# Changing a minibinder against a DUF1667 protein

The target is a DUF1667 domain-containing protein from Enterocloster, possibly a single domain of it.

Target sequence: MTKNITCVICPSGCNIVVEGKGTDISSVKGNRCPRGKEYAINEFKCPVRTLTSSVAVRHGEQPVFSVRTTGPVPKDKIKECMGVITSLEVEAPIGMYQQIVHNISDTGVDVVATTCIKRV

Starting binder sequence: GRILNEWFVEKEKGNLLIIEQFIEEDKKLNAIVYFYRGNILYLAFGVEFPASEKEEAEKIVDEIVELQ

Predicted complex (target, then binder):
């Protein structure tokens, strides 16, 4: 498998070509520094992306509240994760940093509240 | 950071107004999507991508929007 990866580590934006299979890297070409090489290898093995969202709340003073994931999620699981989050309806009250989902979509990442909602 | 590009896409799905906002900054692309029913924002989500993945970002955003 060959991937072209644009490095975001420095202003040069190196185009790095990585060859490999799964976690076995056979070549990395085009990097101009060790950090670019490391970035490209990680992006080849398991791309991850930052995700934020809101969640519906029942009997709350507001109809939605904000959540965050406790870390980035695998890119190939974004749709699955968002499907879970957008289908949720949580009963008020909501506490700050209340765990909303444990181990979302088997990612090892949790979803926690980032605001409080009182019950009405 | 310095915003290089910003653009919006408006969509309608039934009685929903959907606003997709894409912000390119520092080699990254933030996709933020807002769902309105009437004048009420009822859902928002955000995903951050490398700026080189504009087409894939739009595809993934569209897939999530279709869940609604």
């Amino acid at each position: 498998m060959t991937k072209n990866i644009t490095c975001v580590i420095c202003p040069s934006g190196c185009n790095i070509v990585v060859e490999g299979k799964g976690t076995d890297i056979s070549s990395v070409k085009g990097n101009r520094c060790p950090r670019g090489k490391e970035y490209a290898i990680n992006e080849f093995k398991c791309p991850v992306r930052t995700l934020t969202s809101s969640v519906a709340v029942r009997h709350g003073e507001q109809p939605v509240f904000s959540v965050r994931t406790t870390g980035p999620v695998p890119k190939d699981k974004i749709k699955e994760c968002m499907g879970v989050i957008t289908s949720l309806e949580v009963e008020a009250p909501i506490g700050m940093y209340q765990q909303i989902v444990h181990n979302i979509s088997d990612t090892g990442v949790d979803v926690v509240a980032t605001t409080c909602i009182k019950r009405v | 950071g310095r915003i290089l590009n910003e653009w919006f896409v408006e969509k309608e799905k039934g009685n929903l107004l959907i606003i997709e906002q894409f912000i390119e900054e520092d080699k990254k692309l933030n996709a933020i999507v807002y769902f309105y029913r009437g004048n009420i924002l009822y859902l928002a989500f955000g995903v951050e991508f490398p700026a080189s993945e504009k087409e894939e970002a739009e595809k993934i955003v569209d897939e999530i929007v279709e869940l609604q």

However plausible they look, all structures and binding effects here are computed, not measured.

1. The starting binder is the first baseline. Its loop residue Lys27 touches target Val8 and Gly13, while on strand 4, Phe45 meets target Ser53 and Met82 and Phe49 grazes target Arg49. What do K27P, F45L and F49M do together? Prediction: Binding is expected to be far weaker. The binder cannot be placed reliably, so contacts cannot show which change is responsible.

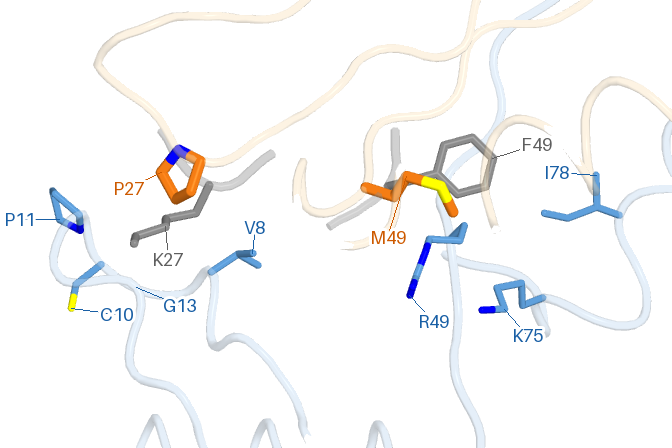
K27P and F49M near target Val8, Gly13, Arg49 and Ile78, with old side chains gray, new ones orange and target residues blue. Each close-up shows one of several predicted models, with close polar atoms joined by dashes; the text follows the consensus of the predictions, so the two can differ.

2. Binder Gly46, on strand 4, hydrogen-bonds backbone to backbone with target Thr52. How does G46I fare? Prediction: It is less likely to bind, by the model. No dependable pose emerges; a side chain here may crowd the paired strands.

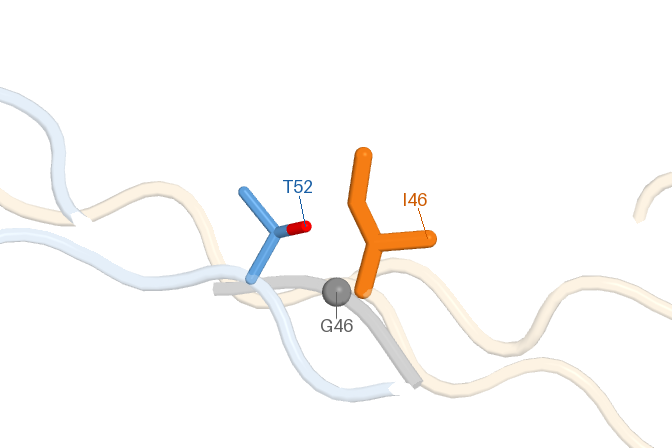
G46I beside target Thr52.

3. Binder Ala44, on strand 4, pairs with the backbone of target Ser54, while binder Val9 and Glu25, on strands 1 and 2, make no lasting target contact. What follows from V9E, E25R and A44H? Prediction: The candidate is far superior by the score and becomes the baseline. Binder His44 keeps the pairing, rests against target Ser53 and Ser54, and adds hydrogen bonds to target Ser53 and Ser66. Binder Leu67 also reaches target Met82. Histidine plausibly suits this serine-rich patch, but the other two changes may contribute without touching the target.

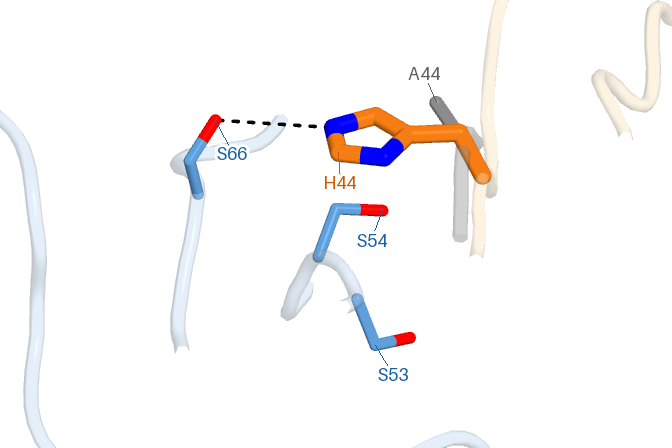
A44H with target Ser53, Ser54 and Ser66.

4. Binder Leu41, on strand 4, brushes target Pro63 and Val64, and Glu56, in the binder's helix, forms a salt bridge with target Lys75. What is the effect of L41A with E56F? Prediction: The pair is predicted to diminish binding greatly. Ala41 loses touch with the target, Phe56 meets target Lys75 without pairing its charge, and binder Ile60 leaves target Lys75 and Ile78. The helix is probably less well anchored.

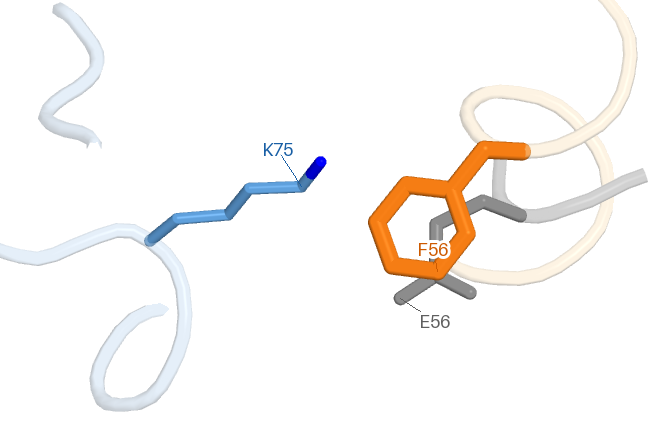
E56F beside target Lys75.

5. Binder Gly46 pairs with target Thr52, and Ile64, in the binder's helix, touches target Met82. What happens with G46L and I64F? Prediction: The candidate is far inferior by the score. Leu46 keeps the pairing and leans on target Thr52, while Phe64 reaches target Ile78 as well as Met82. These added contacts do not explain the loss.

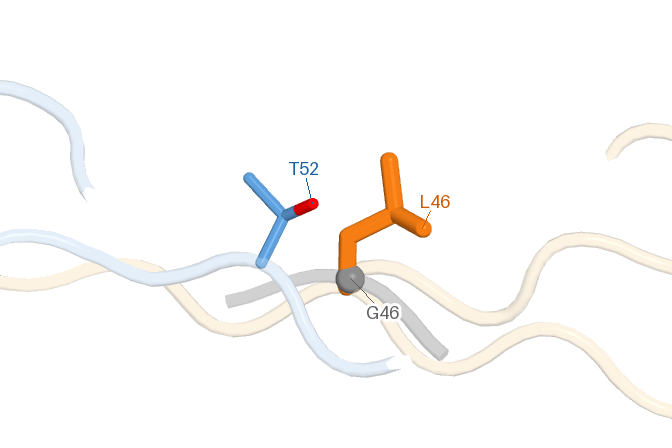
G46L beside target Thr52.

6. Binder Pro50, on strand 4, rests against target Arg49. Binder Glu53, in the following loop, forms salt bridges with target Arg49 and Lys75 but lies near the like-charged target Glu43. How do P50Q and E53D fare? Prediction: Modelled binding is much weaker, with no reliable placement. Losing proline's rigidity or glutamate's reach could each matter.

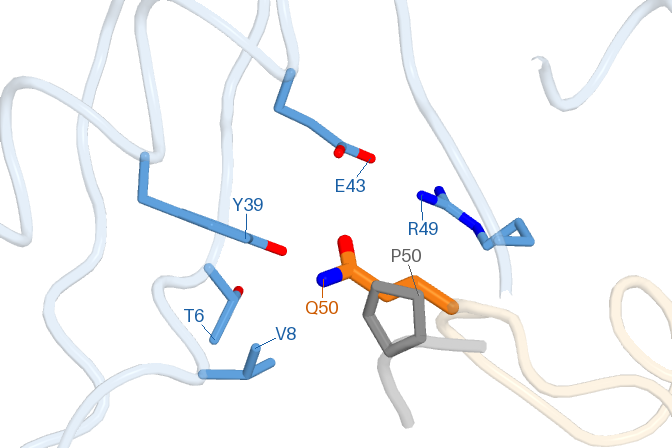
P50Q laid onto the earlier design's pose, near target Val8, Tyr39, Glu43 and Arg49.

7. Binder Gly46 pairs with target Thr52, and binder Glu56 offsets the charge of target Lys75. What do G46R and E56K do? Prediction: They are predicted to be harmful. The binder docks differently, with Arg46 hydrogen-bonding to target Gln62 and touching target Val64, and Lys56 finding no steady partner. Crowding at the strand and repulsion from target Lys75 may disfavor the original arrangement.

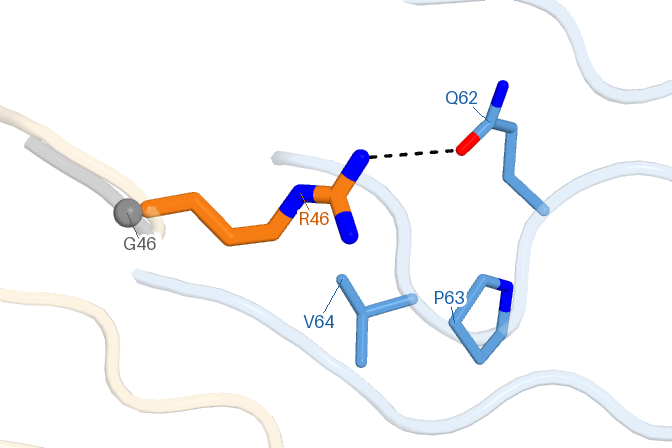
G46R near target Gln62, Pro63 and Val64, with the old binder laid onto the new pose.

8. Glu58, in the binder's helix, has no persistent target contact. Does E58K matter? Prediction: The candidate is inferior by the score. Lys58 also stays off the target. Elsewhere, binder Phe49 and Gln68 gain contacts while binder His44 and Leu67 lose some. No direct interaction explains the result.

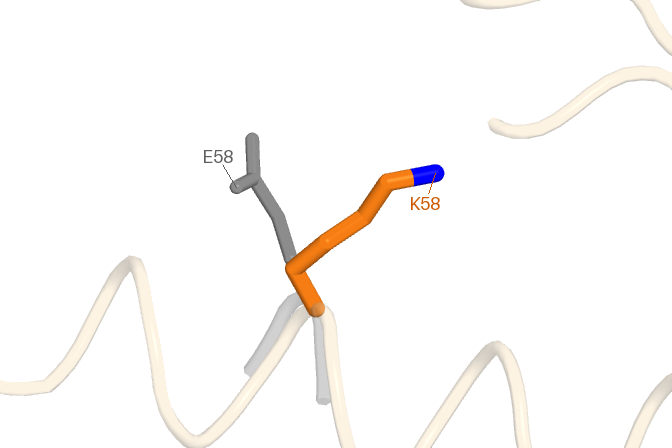
E58K, with no target residue close enough to draw.

9. Binder Leu41 skims target Pro63 and Val64, binder Gly46 pairs with target Thr52, and binder Pro50 meets target Arg49. What comes of L41F, G46F and P50L? Prediction: The candidate is far less likely to bind, by the model. The pose changes, putting Phe41 against target Thr52 and Phe46 against target Val64, and leaving Leu50 unpartnered. The original strand alignment may not accommodate this bulk.

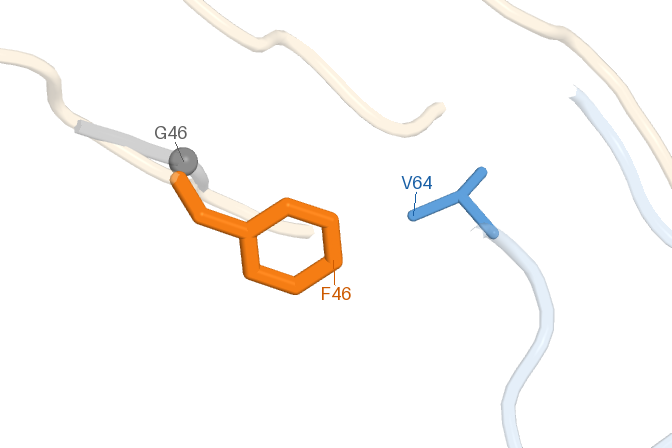
G46F near target Val64, with the old binder laid onto the new pose.

10. Binder Glu53 sits among target Glu43, Arg49 and Lys75, and Leu67, late in the binder's helix, touches target Lys79 and Met82. How do E53Q and L67A affect binding? Prediction: They are expected to diminish it. Gln53 hydrogen-bonds to target Glu43 and Arg49, while Ala67 falls out of contact. Relief from repulsion apparently does not repay the lost salt bridges and nonpolar contact together.

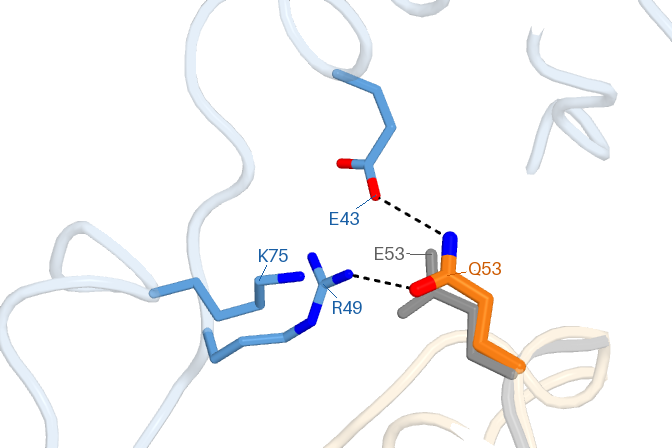
E53Q among target Glu43, Arg49 and Lys75.

11. Binder Leu43, on strand 4, lies against target Thr86. What does L43R do? Prediction: Computed binding is far weaker. Arg43 hydrogen-bonds to the backbone of target Thr86, and binder Gly46 loses some of its hydrogen bonding to target Thr52. The new bond may not cover the cost of placing a charge in a partly nonpolar site.

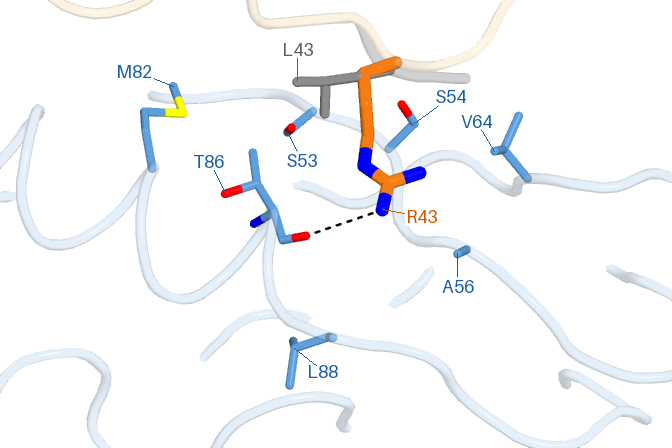
L43R near target Val64, Met82, Thr86 and Leu88.

12. Binder Pro50 touches target Arg49. How does P50Q fare alone? Prediction: It is predicted to be very harmful. Gln50 still meets target Arg49 and adds a hydrogen bond to target Tyr39, but binder His44 and Leu67 lose packing contacts. Proline's ring may hold this end of the strand in a useful shape, and its loss could be enough to account for candidate 6.

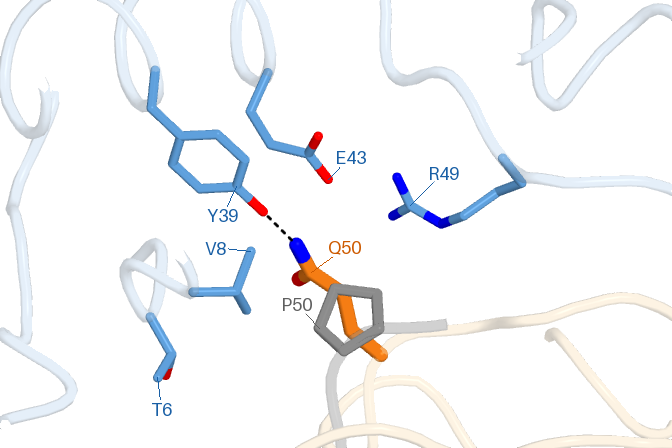
P50Q near target Val8, Tyr39 and Arg49.

13. Binder Lys27 touches target Gly13, while the binder's strand residues Val47 and Pro50 touch target Ile78 and Arg49, respectively. What follows from K27E, V47L and P50I? Prediction: The candidate is far inferior by the score. Glu27 only grazes target Thr6 and Val8, Leu47 adds target Leu51, and Ile50 keeps target Arg49. Proline's removal is again a suspect, though not isolated here.

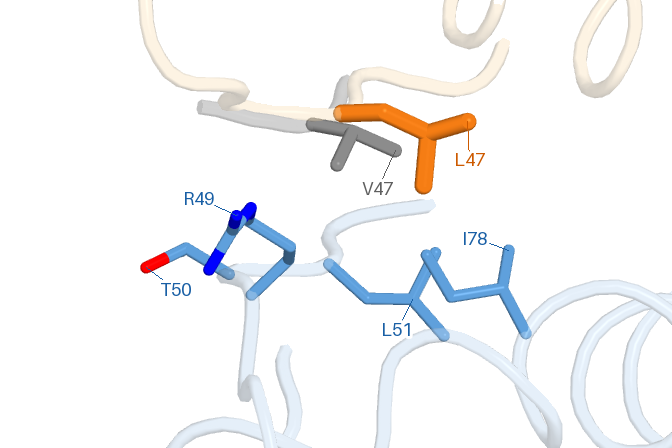
V47L with target Arg49, Thr50, Leu51 and Ile78.

14. Binder His44 contacts target Ser53, Ser54 and Ser66. What is the effect of H44V? Prediction: Modelled binding is weaker. Val44 preserves the backbone hydrogen bonds but loses the packing against target Ser53 and Ser54 and the bond to target Ser66. This suggests that histidine's side chain contributes in this baseline.

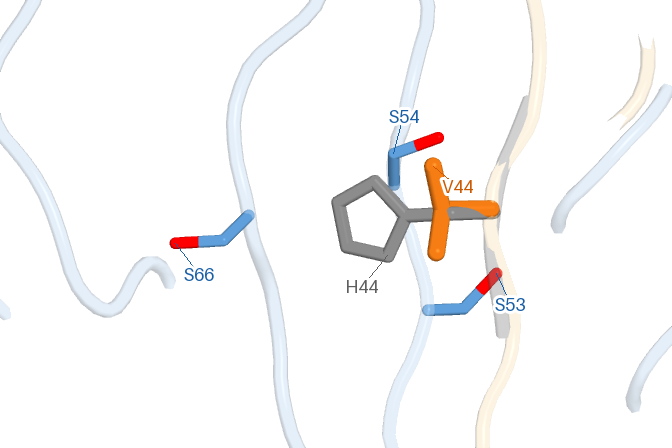
H44V with target Ser53, Ser54 and Ser66.

15. Binder Glu10, on strand 1, makes no sustained target contact. Does E10I matter? Prediction: It is predicted to boost binding and joins the baseline. Ile10 also stays off the target, and binder Ile60 loses contact with target Ile78, so the interface does not explain the gain. Isoleucine favors strands and might steady the binder's own sheet.

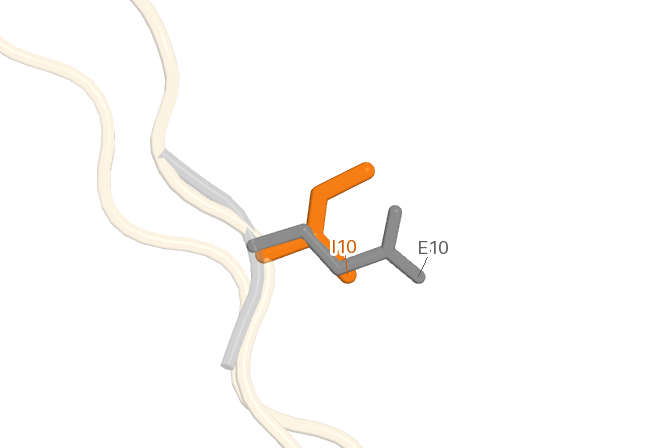
E10I, with no target residue near enough to show.

16. Binder His44 engages target Ser53, Ser54 and Ser66, while binder Phe49 only brushes target Arg49. What do H44V and F49Y do together? Prediction: The candidate is more likely to bind, by the model, and becomes the baseline. Val44 keeps its backbone bonds and touches target Ser54, while Tyr49 lies against target Arg49, Lys75 and Ile78. Binder Phe45 trades target Ser53 for Leu51 and Ile78, and binder Ile60 regains target Ile78, although binder Glu48 and Gly46 lose some backbone bonding. Since H44V alone is unfavorable in candidate 14, tyrosine is the likelier source of the gain, perhaps because its ring and hydroxyl suit a site that is part nonpolar and part charged. F49Y is not tested alone, however, and E10I is now present.

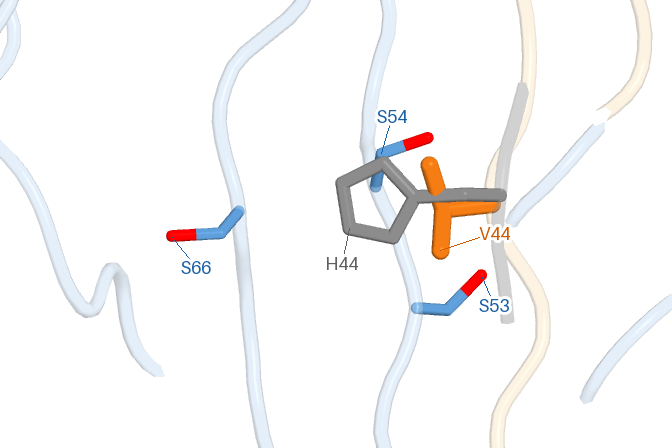
H44V beside target Ser53, Ser54 and Ser66.

17. Binder Phe45 nestles against target Leu51, Ile78 and Met82. How does F45K fare? Prediction: It is predicted to diminish binding sharply, and no trustworthy pose remains. Burying a charge in this nonpolar patch is probably costly.

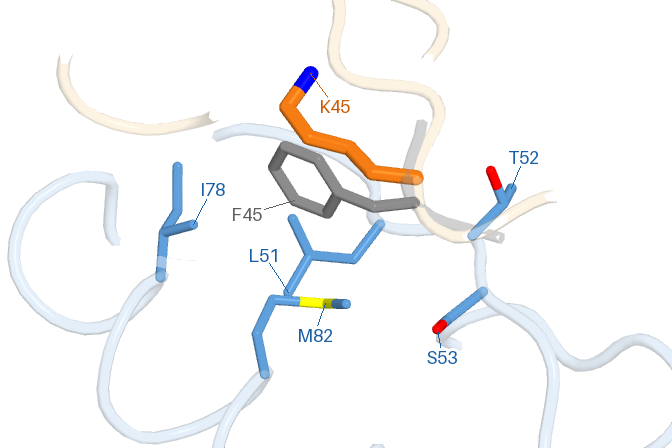
F45K near target Leu51, Ile78 and Met82.

18. On the binder's strand 4, Tyr42 grazes target Ser54 and Val64, Phe45 meets target Leu51, Ile78 and Met82, and Glu48 skims target Arg49 and Thr50. What comes of Y42H, F45L and E48A? Prediction: The candidate is far inferior by the score, and its placement is uncertain. It shares F45L with candidate 1, hinting that leucine cannot replace the ring, but neither candidate isolates that change.

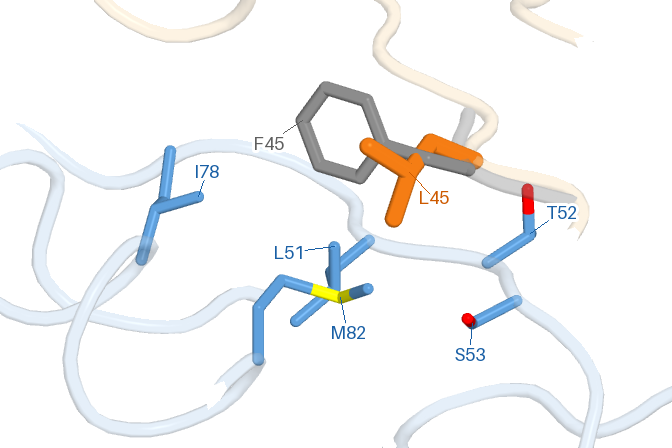
F45L laid onto the earlier design's pose, near target Leu51, Ile78 and Met82.

The best design overall is candidate 16, which carries V9E, E10I, E25R, A44V and F49Y relative to the start. Its predicted binding is far stronger than the starting binder's, and its interface is modelled with confidence.

Final binder sequence: GRILNEWFEIKEKGNLLIIEQFIERDKKLNAIVYFYRGNILYLVFGVEYPASEKEEAEKIVDEIVELQ

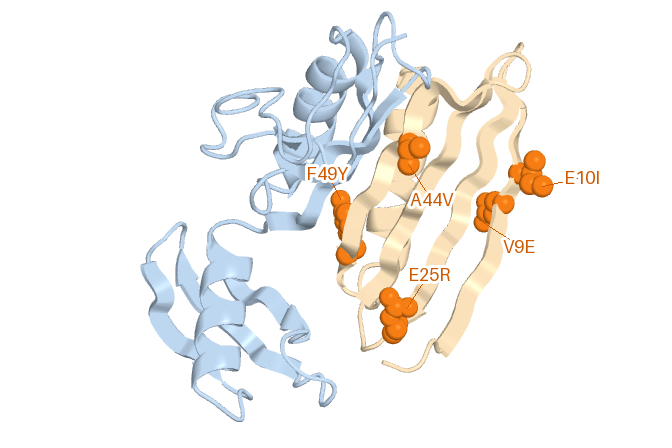
The whole final complex, with the target pale blue, the binder pale orange and side chains that differ from the start as orange spheres.

Against this target, the predictions favor a binder strand that pairs with the backbone of target Thr52 and Ser54 through binder positions 46 and 44. Glycine is preferred at 46, where every candidate with a larger residue fares worse. Position 44 pairs as alanine, histidine or valine, with histidine ahead of valine in their one direct comparison.

Around that strand, they favor nonpolar side chains on the target's Leu51, Ile78, Met82 and Thr86 surface, supplied by binder Leu43, Phe45, Val47, Ile60 and Ile64, with binder Leu67 against target Lys79. Near target Arg49 and Lys75, they favor binder Tyr49, a rigid Pro50 and the acidic Glu53 and Glu56, although the evidence for the tyrosine and both glutamates comes from combined changes.

The clearest things to avoid are a positive charge at binder position 43 or 45, bulk at 46 and the loss of proline at 50. Extra contacts alone do not ensure stronger predicted binding, and positions off the interface count too: the predictions prefer isoleucine to glutamate at binder position 10, and glutamate to lysine at 58.